Mutating a minibinder against a Myroides pectinesterase inhibitor domain-containing protein

The target was a pectinesterase inhibitor domain-containing protein from Myroides.

Target sequence: MRLLTIFFLCISISALADQNKKPCNKAYENLDIALLNFDKAYNTDHSRDLRNFTRKAKNALLKAMNALEDCGCQDALSAALDGAIETKKVMKATNFEDALYYLSVSRGYTEEAMSYLTDCILEFEIRYEAKVFDTIAPVKKVLLAPDIIEEKPPNPQ

Starting binder sequence: MTFAARRLTREERRRLFRARSLLRHLAAMGGREPSEVEKEGARETVRFLYRLAGEPPPESPEALLRKAFALARDPEFDRILEELLRALA

Predicted structure:
């Protein structure tokens, strides 16, 4: 009697487990690893360490892409691929500053992939519309503000 | 209705994530002179932000670059972008 009850509870828990979410969770974990390694690469002052952390970030993106394919999140997969491709520019950069710039671009693609993955998991469409409307107005306000255009006042005379 | 819902396109979302990453990079540069790729990235980012807002961007490449660094150094603008991107994520 107790064994049968425990068995049914375990089956119910397993049936409610995130079987459909396992690949998506794996993808999320690897996108986080990629972001961490891009941040490590960005914060180093040695070219060898920069290249090593960039390679680790690329490898995490490749693992994320495999999981994203299984998750069925094609937009996130495309963004993760763009991030991985962008690391070639980091590795080919002829100076440290350009490498840091290309790292920032690679990181941007990785964050985009994370955003699409969240959409896949949460059916984001309604939340996305409402939030976008509310937040665009502040961007426009800052862009149009006269004193924010540059640090110097617009009237030096 | 006072505010119509506005959807960001996929390309706008892509460009917005890259814009935030670039502005944070520009802020991290300190006072050093930007490289040619950094200047072009900065100008493209400002052009994108103005188009996103539905406004004509500054025409001069020098004005675009000055605006890019002004936005990068503005902590309120960074918070605004962070909130926008958090809403997308």
């Amino acid at each position: 009697m107790r064994l049968l009850t425990i068995f049914f509870l375990c089956i119910s828990i397993s049936a409610l487990a995130d079987q459909n979410k396992k690949p998506c969770n794996k993808a999320y974990e690897n996108l986080d690893i990629a972001l961490l390694n891009f941040d490590k690469a960005y914060n180093t002052d040695h070219s060898r360490d920069l290249r090593n952390f960039t390679r680790k970030a690329k490898n995490a993106l490749l693992k994320a892409m495999n999981a994203l394919e299984d998750c069925g999140c094609q937009d996130a997969l495309s963004a993760a691929l763009d991030g991985a491709i962008e690391t070639k520019k980091v590795m080919k950069a002829t100076n440290f500053e350009d490498a840091l710039y290309y790292l920032s671009v690679s990181r941007g693609y990785t964050e985009e992939a994370m955003s699409y993955l969240t959409d896949c998991i949460l059916e984001f469409e309604i939340r996305y519309e409402a939030k976008v409307f509310d937040t665009i107005a502040p961007v426009k306000k800052v862009l149009l503000a006269p004193d924010i255009i540059e640090e110097k006042p617009p009237n030096p005379q | 209705m006072t505010f119509a819902a506005r959807r960001l396109t996929r390309e706008e979302r892509r460009r917005l994530f890259r814009a935030r990453s670039l502005l944070r990079h520009l802020a991290a540069m300190g006072g050093r002179e930007p490289s040619e790729v950094e200047k072009e990235g900065a100008r493209e980012t400002v052009r994108f932000l103005y188009r996103l807002a539905g406004e004509p961007p500054p025409e001069s490449p020098e004005a675009l670059l000055r605006k890019a660094f002004a936005l990068a150094r503005d902590p309120e603008f960074d918070r605004i972008l962070e909130e926008l991107l958090r809403a997308l994520a």

Binding was never measured; every structure and outcome here came from a computational prediction.

1. The binder mutation A87R was predicted to leave binding about the same. Ala87, in helix 4, had no steady contact with the target, while the longer arginine reached target Lys131. Pairing two positive side chains probably offered little, and the starting design remained the parent.

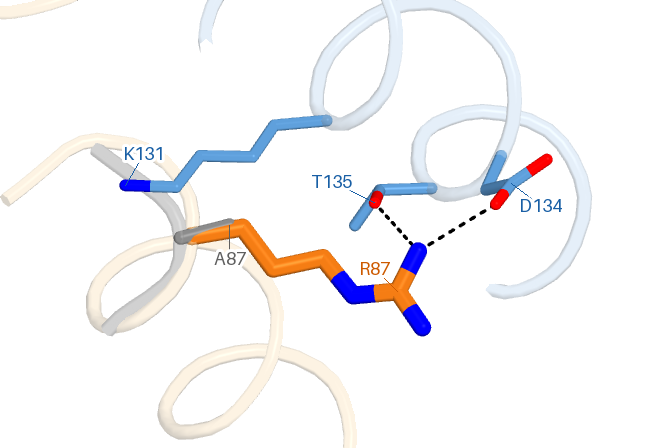
A87R near target Lys131, Asp134 and Thr135, with the old side chain in gray, the new one in orange and target residues in blue. In every panel, a dashed line is a polar contact in that particular model; the discussion ignores those that don't recur across predictions.

2. S35T was predicted to improve binding. In this binder loop, threonine kept serine's hydrogen bond to target Asp98 and also packed against it, plausibly through its extra methyl group. Binder Val37 gained contact with target Tyr102, and binder Lys67 hydrogen-bonded to the backbone of target Ala145. This mutant became the parent.

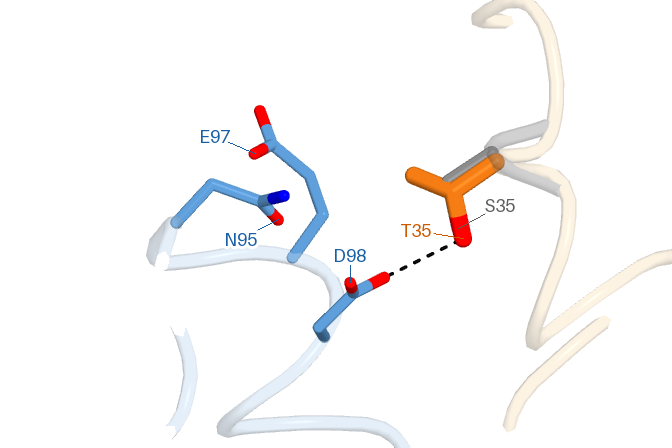
S35T beside target Asn95, Glu97 and Asp98.

3. H25R was computed to be highly unfavorable and was dropped. His25, in binder helix 1, had hydrogen-bonded to target Tyr42 and nestled among Tyr42, Leu100, Tyr101 and Ser104. The mutant could not be placed reliably on the target, suggesting that this partly aromatic pocket suited a compact ring better than a long, charged chain.

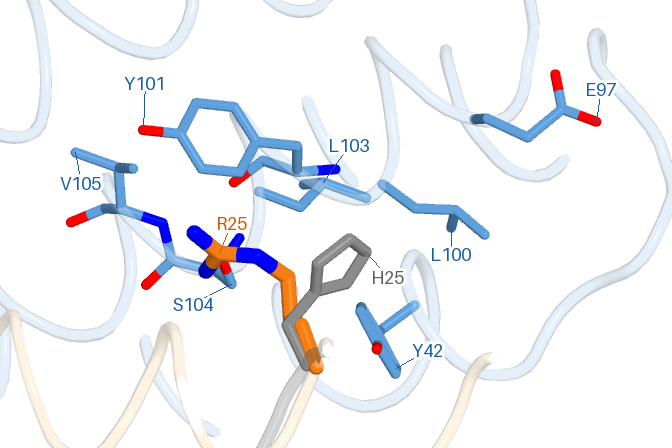
H25R overlaid on the parent's pose, among target Tyr42, Leu100, Tyr101 and Ser104.

4. Together, A5L, F17R and V37A were predicted to weaken binding greatly, so the parent stayed. Binder Ala5 had touched target Phe133, Phe17 had covered target Glu111, Glu112 and Ser115, and Val37 had met target Asp98, Tyr101 and Tyr102. No convincing complex emerged. Lost nonpolar packing was a plausible cause, but no single mutation could be blamed.

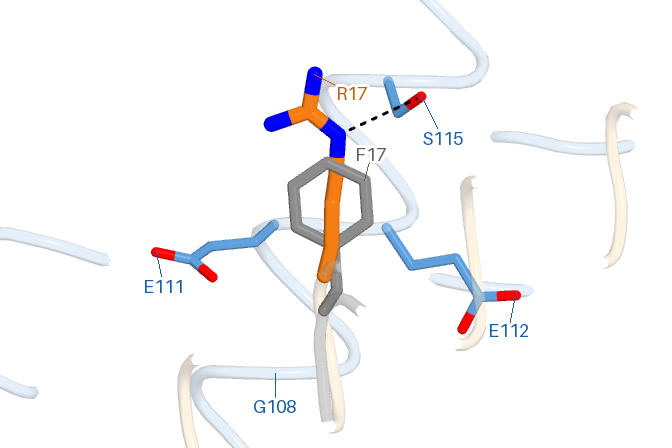
F17R with target Gly108, Glu111, Glu112 and Ser115.

5. R32N was predicted to impair binding severely and was discarded. Binder Arg32 had rested against target Glu97 from a loop, and with asparagine there the binder's placement became uncertain. The shorter, neutral side chain may have lacked the reach and charge to suit this acidic spot.

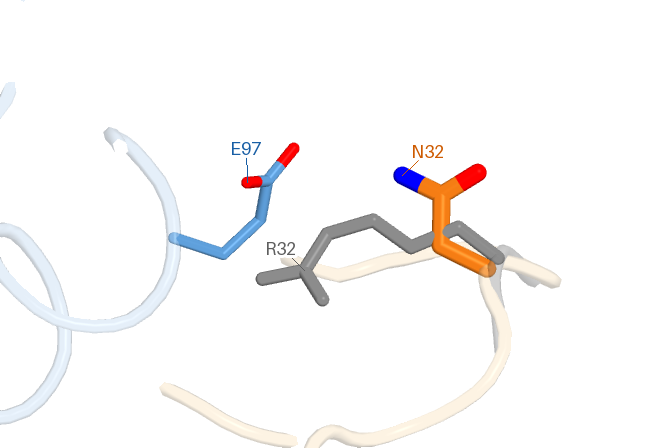
R32N next to target Glu97.

6. A87R, now on the parent carrying Thr35, was computed to be favorable and was kept. Where alanine had made no steady contact, arginine only grazed target Thr135. Elsewhere, binder Arg7 and Leu84 gained packing on target Tyr128 and Thr135 respectively, while Thr35 lost its packing on target Asp98. The arginine's own contact did little to explain the gain, which may have been indirect.

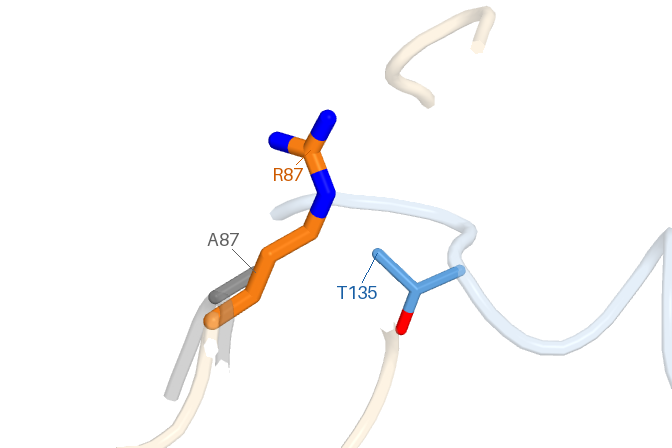
A87R alongside target Thr135.

7. The combination of A4L, R14M and L71I was predicted to weaken binding sharply and was set aside. Binder Arg14, in helix 1, had formed salt bridges with target Asp82 and Glu112; methionine only packed against target Glu112, Ser115 and Tyr116, and the binder shifted. Position 4 lost a faint contact with target Asp134, while Ile71 still met target Leu143. The missing salt bridges were the likeliest cause, though R14M was not tested alone.

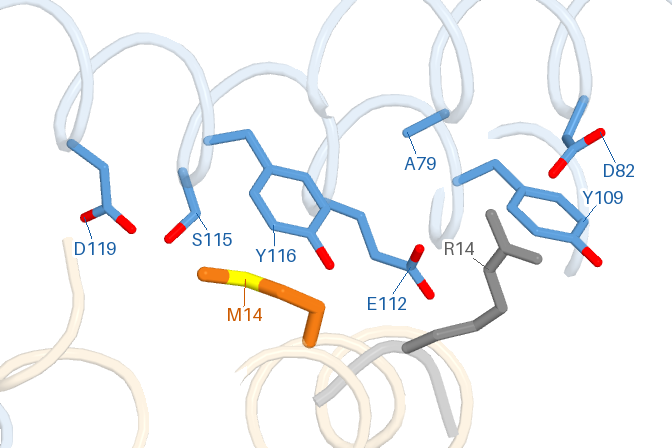
R14M among target Asp82, Tyr109, Glu112, Ser115 and Tyr116.

8. A mutant carrying E33L, I80V and L84I was computed to be strongly unfavorable and went no further. In binder helix 4, Ile80 had lain against target Pro138 and Val139, and Leu84 against target Thr135. Both positions lost these contacts as the binder moved, while position 33 had no steady partner before or after. Side-chain length and branching may have mattered here, but the three effects could not be separated.

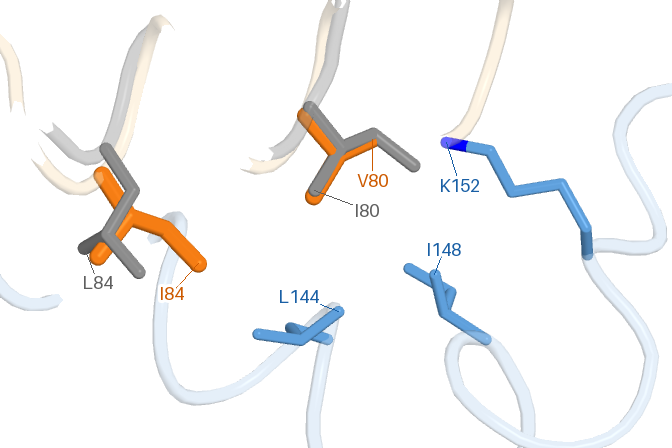
I80V and L84I with target Leu144, Ile148 and Lys152, the parent binder overlaid on the new pose.

9. R87N made no appreciable difference to predicted binding, so the parent kept Arg87. Asparagine gave up the glancing contact with target Thr135, which suggested that this contact contributed little.

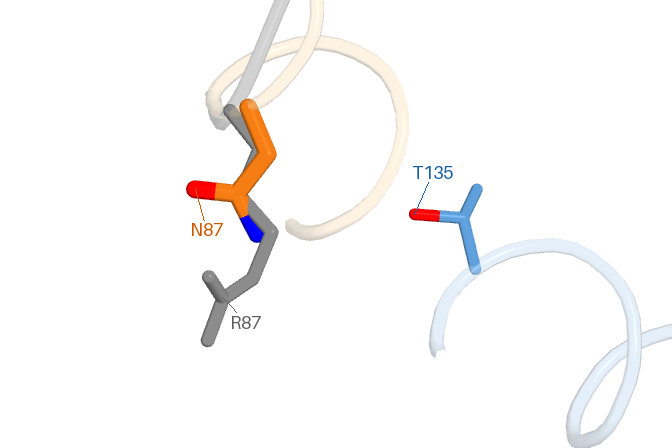
R87N near target Thr135.

10. A4S, L22V and L88S were jointly predicted to strengthen binding, giving a new parent. Binder Val22 packed on target Tyr101 as leucine had, position 4 brushed target Ile136 instead of Asp134, and position 88 lost a backbone hydrogen bond to target Ser115. Binder Arg7 and Arg18 also stopped packing on target Tyr128 and Tyr109 respectively. These contacts did not explain the gain or single out any mutation.

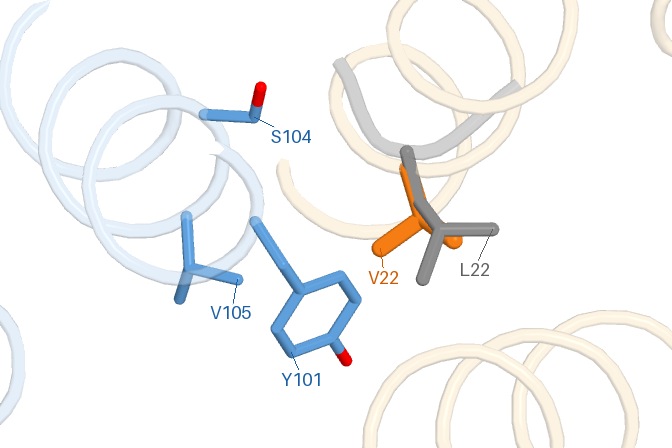
L22V beside target Tyr101, Ser104 and Val105.

11. T35Y was predicted to impair binding substantially, and threonine stayed. The tyrosine leaned on target Asn95 and Glu97 but gave up the hydrogen bond to target Asp98. Serine and threonine had both made that bond, probably because they held their hydroxyl close to the backbone, whereas the ring carried it too far out.

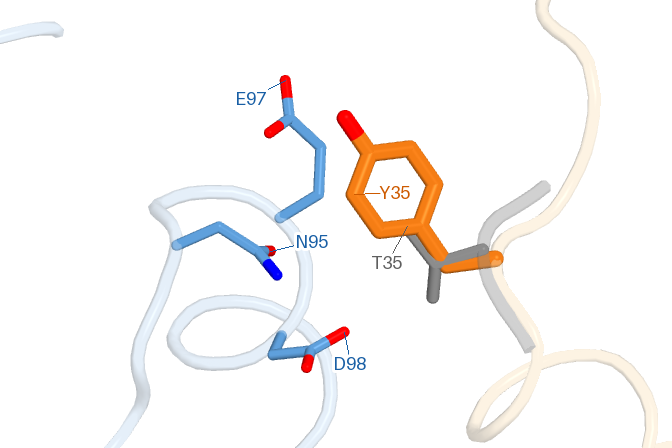
T35Y with target Asn95, Glu97 and Asp98.

12. Combining A70L, R73K and A89K was computed to be roughly neutral, leaving the parent in place. All three original binder residues had only skimmed the target. Leu70 now packed on target Asp147, Lys73 had no steady partner, and Lys89 grazed target Val132. These positions appeared peripheral, although opposing effects could have cancelled.

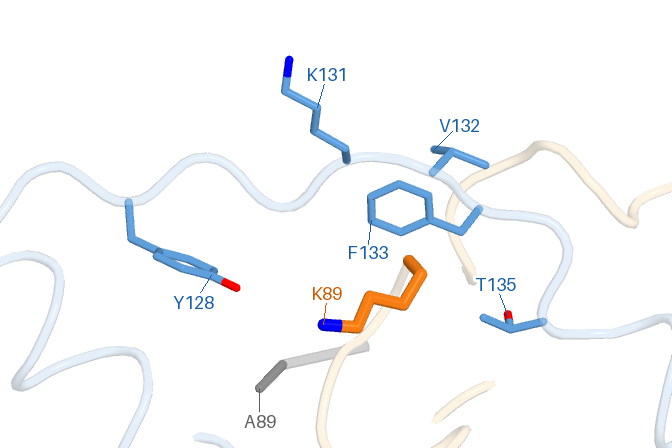
A89K near target Tyr128, Lys131 and Val132, the parent binder overlaid on the new pose.

13. H25R, repeated on the current parent, was again predicted to weaken binding greatly and was rejected. Histidine had still occupied the pocket of target Tyr42, Leu100, Tyr101 and Ser104, and arginine again left no dependable binding arrangement. The intervening mutations had apparently made this site no more tolerant.

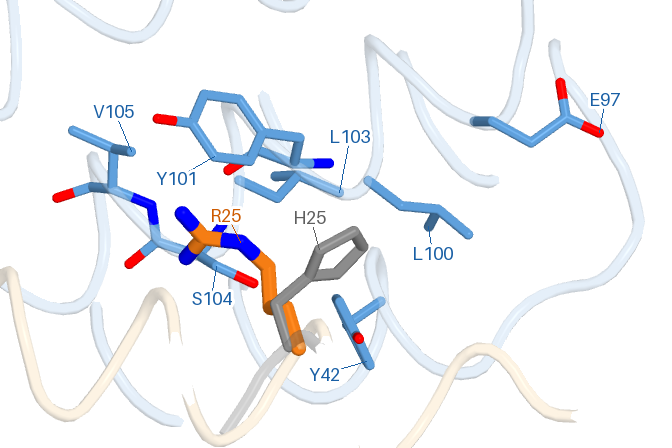
H25R superimposed on the parent's pose, with target Tyr42, Leu100, Tyr101 and Ser104.

14. With F77M, predicted binding was essentially unchanged, and the mutation was not kept. Phe77, in binder helix 4, had contacted target Val139 and Val142; methionine retained only Val142. Binder Ile80 picked up target Val142, while Arg14 lost its packing on target Tyr109. Another sizeable nonpolar side chain seemed adequate for this greasy patch.

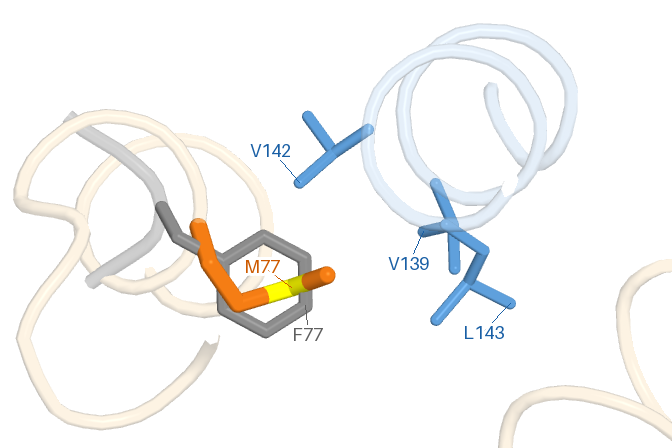
F77M beside target Val139, Val142 and Leu143.

15. L84Y was computed to be about neutral, so leucine remained. Tyrosine lost the packing on target Thr135 and found no steady replacement. Binder Ser21 also lost a hydrogen bond to the backbone of target Gly108, and Glu55 its packing on target Lys140, suggesting that these contacts were dispensable.

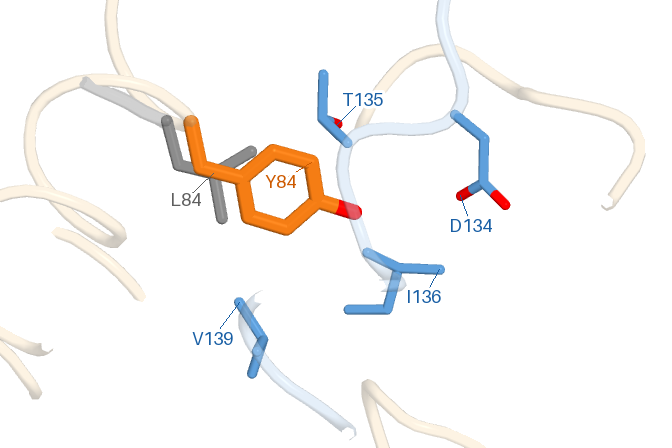
L84Y near target Asp134, Thr135, Ile136 and Val139.

16. V37H was predicted to impair binding and was not carried forward. Val37, in binder helix 2, had fitted against target Asp98, Tyr101 and Tyr102. Histidine kept its packing on Asp98 and Tyr102 and hydrogen-bonded to both, but lost Tyr101. The new polar bonds, which must compete with water, apparently did not repay the lost nonpolar fit.

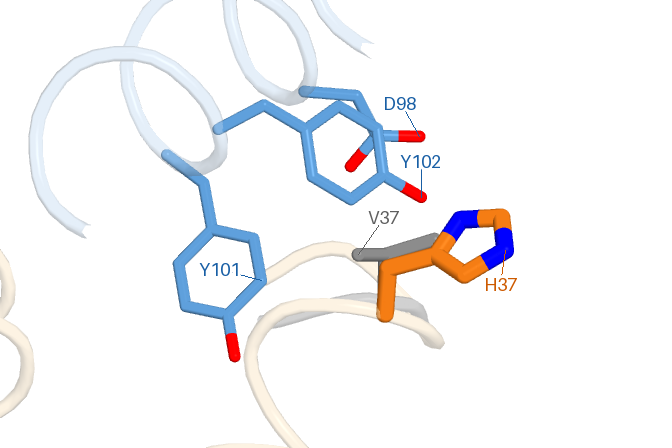
V37H with target Asp98, Tyr101 and Tyr102.

17. The triple mutant R20V, H25N and R32T was computed to be very unfavorable and was dropped. It removed the salt bridge from binder Arg20 to target Glu111, the His25 ring beside target Tyr42, and the Arg32 side chain on target Glu97. No reliable complex was modelled. Earlier single mutants made positions 25 and 32 likely contributors, but the part played by R20V remained unknown.

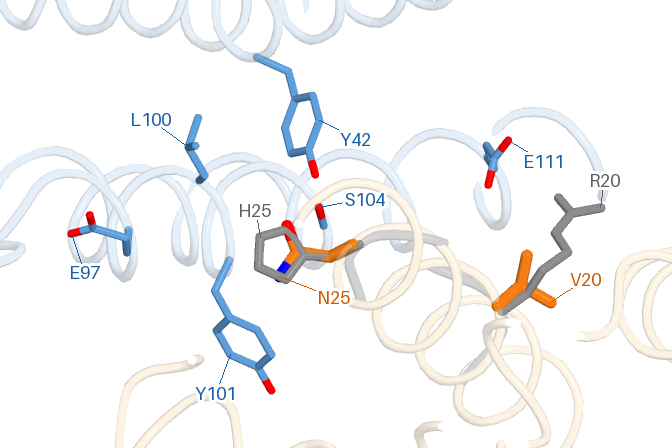
H25N and R20V overlaid on the parent's pose, with target Tyr42, Tyr101, Ser104 and Glu111.

18. F17K was predicted to weaken binding drastically, and the parent stood. The ring of binder Phe17, in helix 1, had lain across target Glu111, Glu112 and Ser115, and with lysine the binder had no trustworthy placement. Despite the nearby acids, this surface seemed to need a broad packing face more than a positive charge, consistent with the mutant that included F17R.

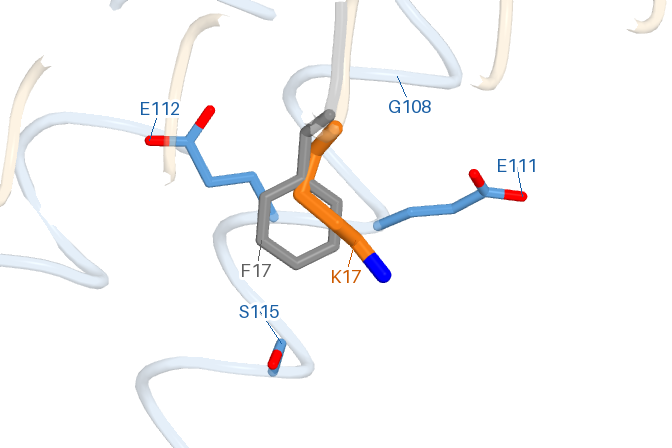
F17K beside target Gly108, Glu111, Glu112 and Ser115.

The best design overall was mutant 10, which carried A4S, L22V, S35T, A87R and L88S and was predicted to bind far better than the start.

Final binder sequence: MTFSARRLTREERRRLFRARSVLRHLAAMGGREPTEVEKEGARETVRFLYRLAGEPPPESPEALLRKAFALARDPEFDRILEELLRRSA

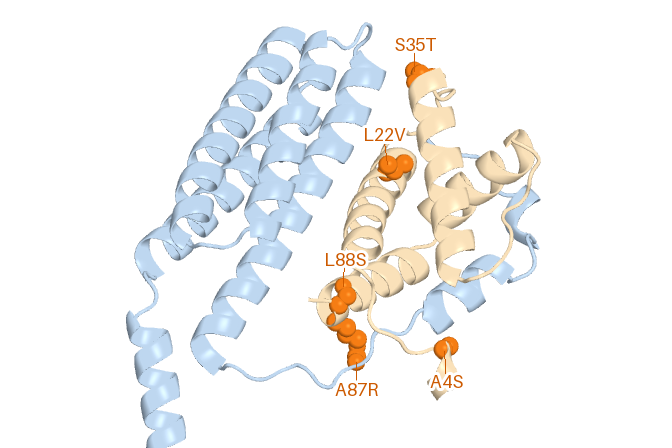
The whole final complex, with the target in pale blue, the binder in pale orange and side chains that differ from the start as orange spheres.

For this target, the predictions favored a binder whose first helix presented rings at Phe17 and His25, facing target Glu111, Glu112 and Ser115 and the pocket around target Tyr42 respectively. Binder Arg10, Arg13, Arg14 and Arg20 paired with target Asp75, Asp119, Asp82 and Glu111 in that order, though none was mutated alone. Around target Glu97, Asp98 and Tyr101, the preferred binder residues were a long, basic Arg32, a short hydroxyl-bearing Thr35 and a compact, nonpolar Val37.

Binder Leu49, Tyr50, Leu71, Phe77 and Ile80 covered the target's hydrophobic Pro138, Val139, Val142 and Leu143, with methionine tolerated at 77. Binder positions 70, 73, 87 and 89 looked more forgiving. The predictions argued against replacing the rings at 17 or 25 with long positive side chains, shortening Arg32, or putting bulky rings at 35 or 37, even when that added hydrogen bonds. More tentatively, since these came only in combinations, they also disfavored neutralizing Arg14 and trimming Ile80.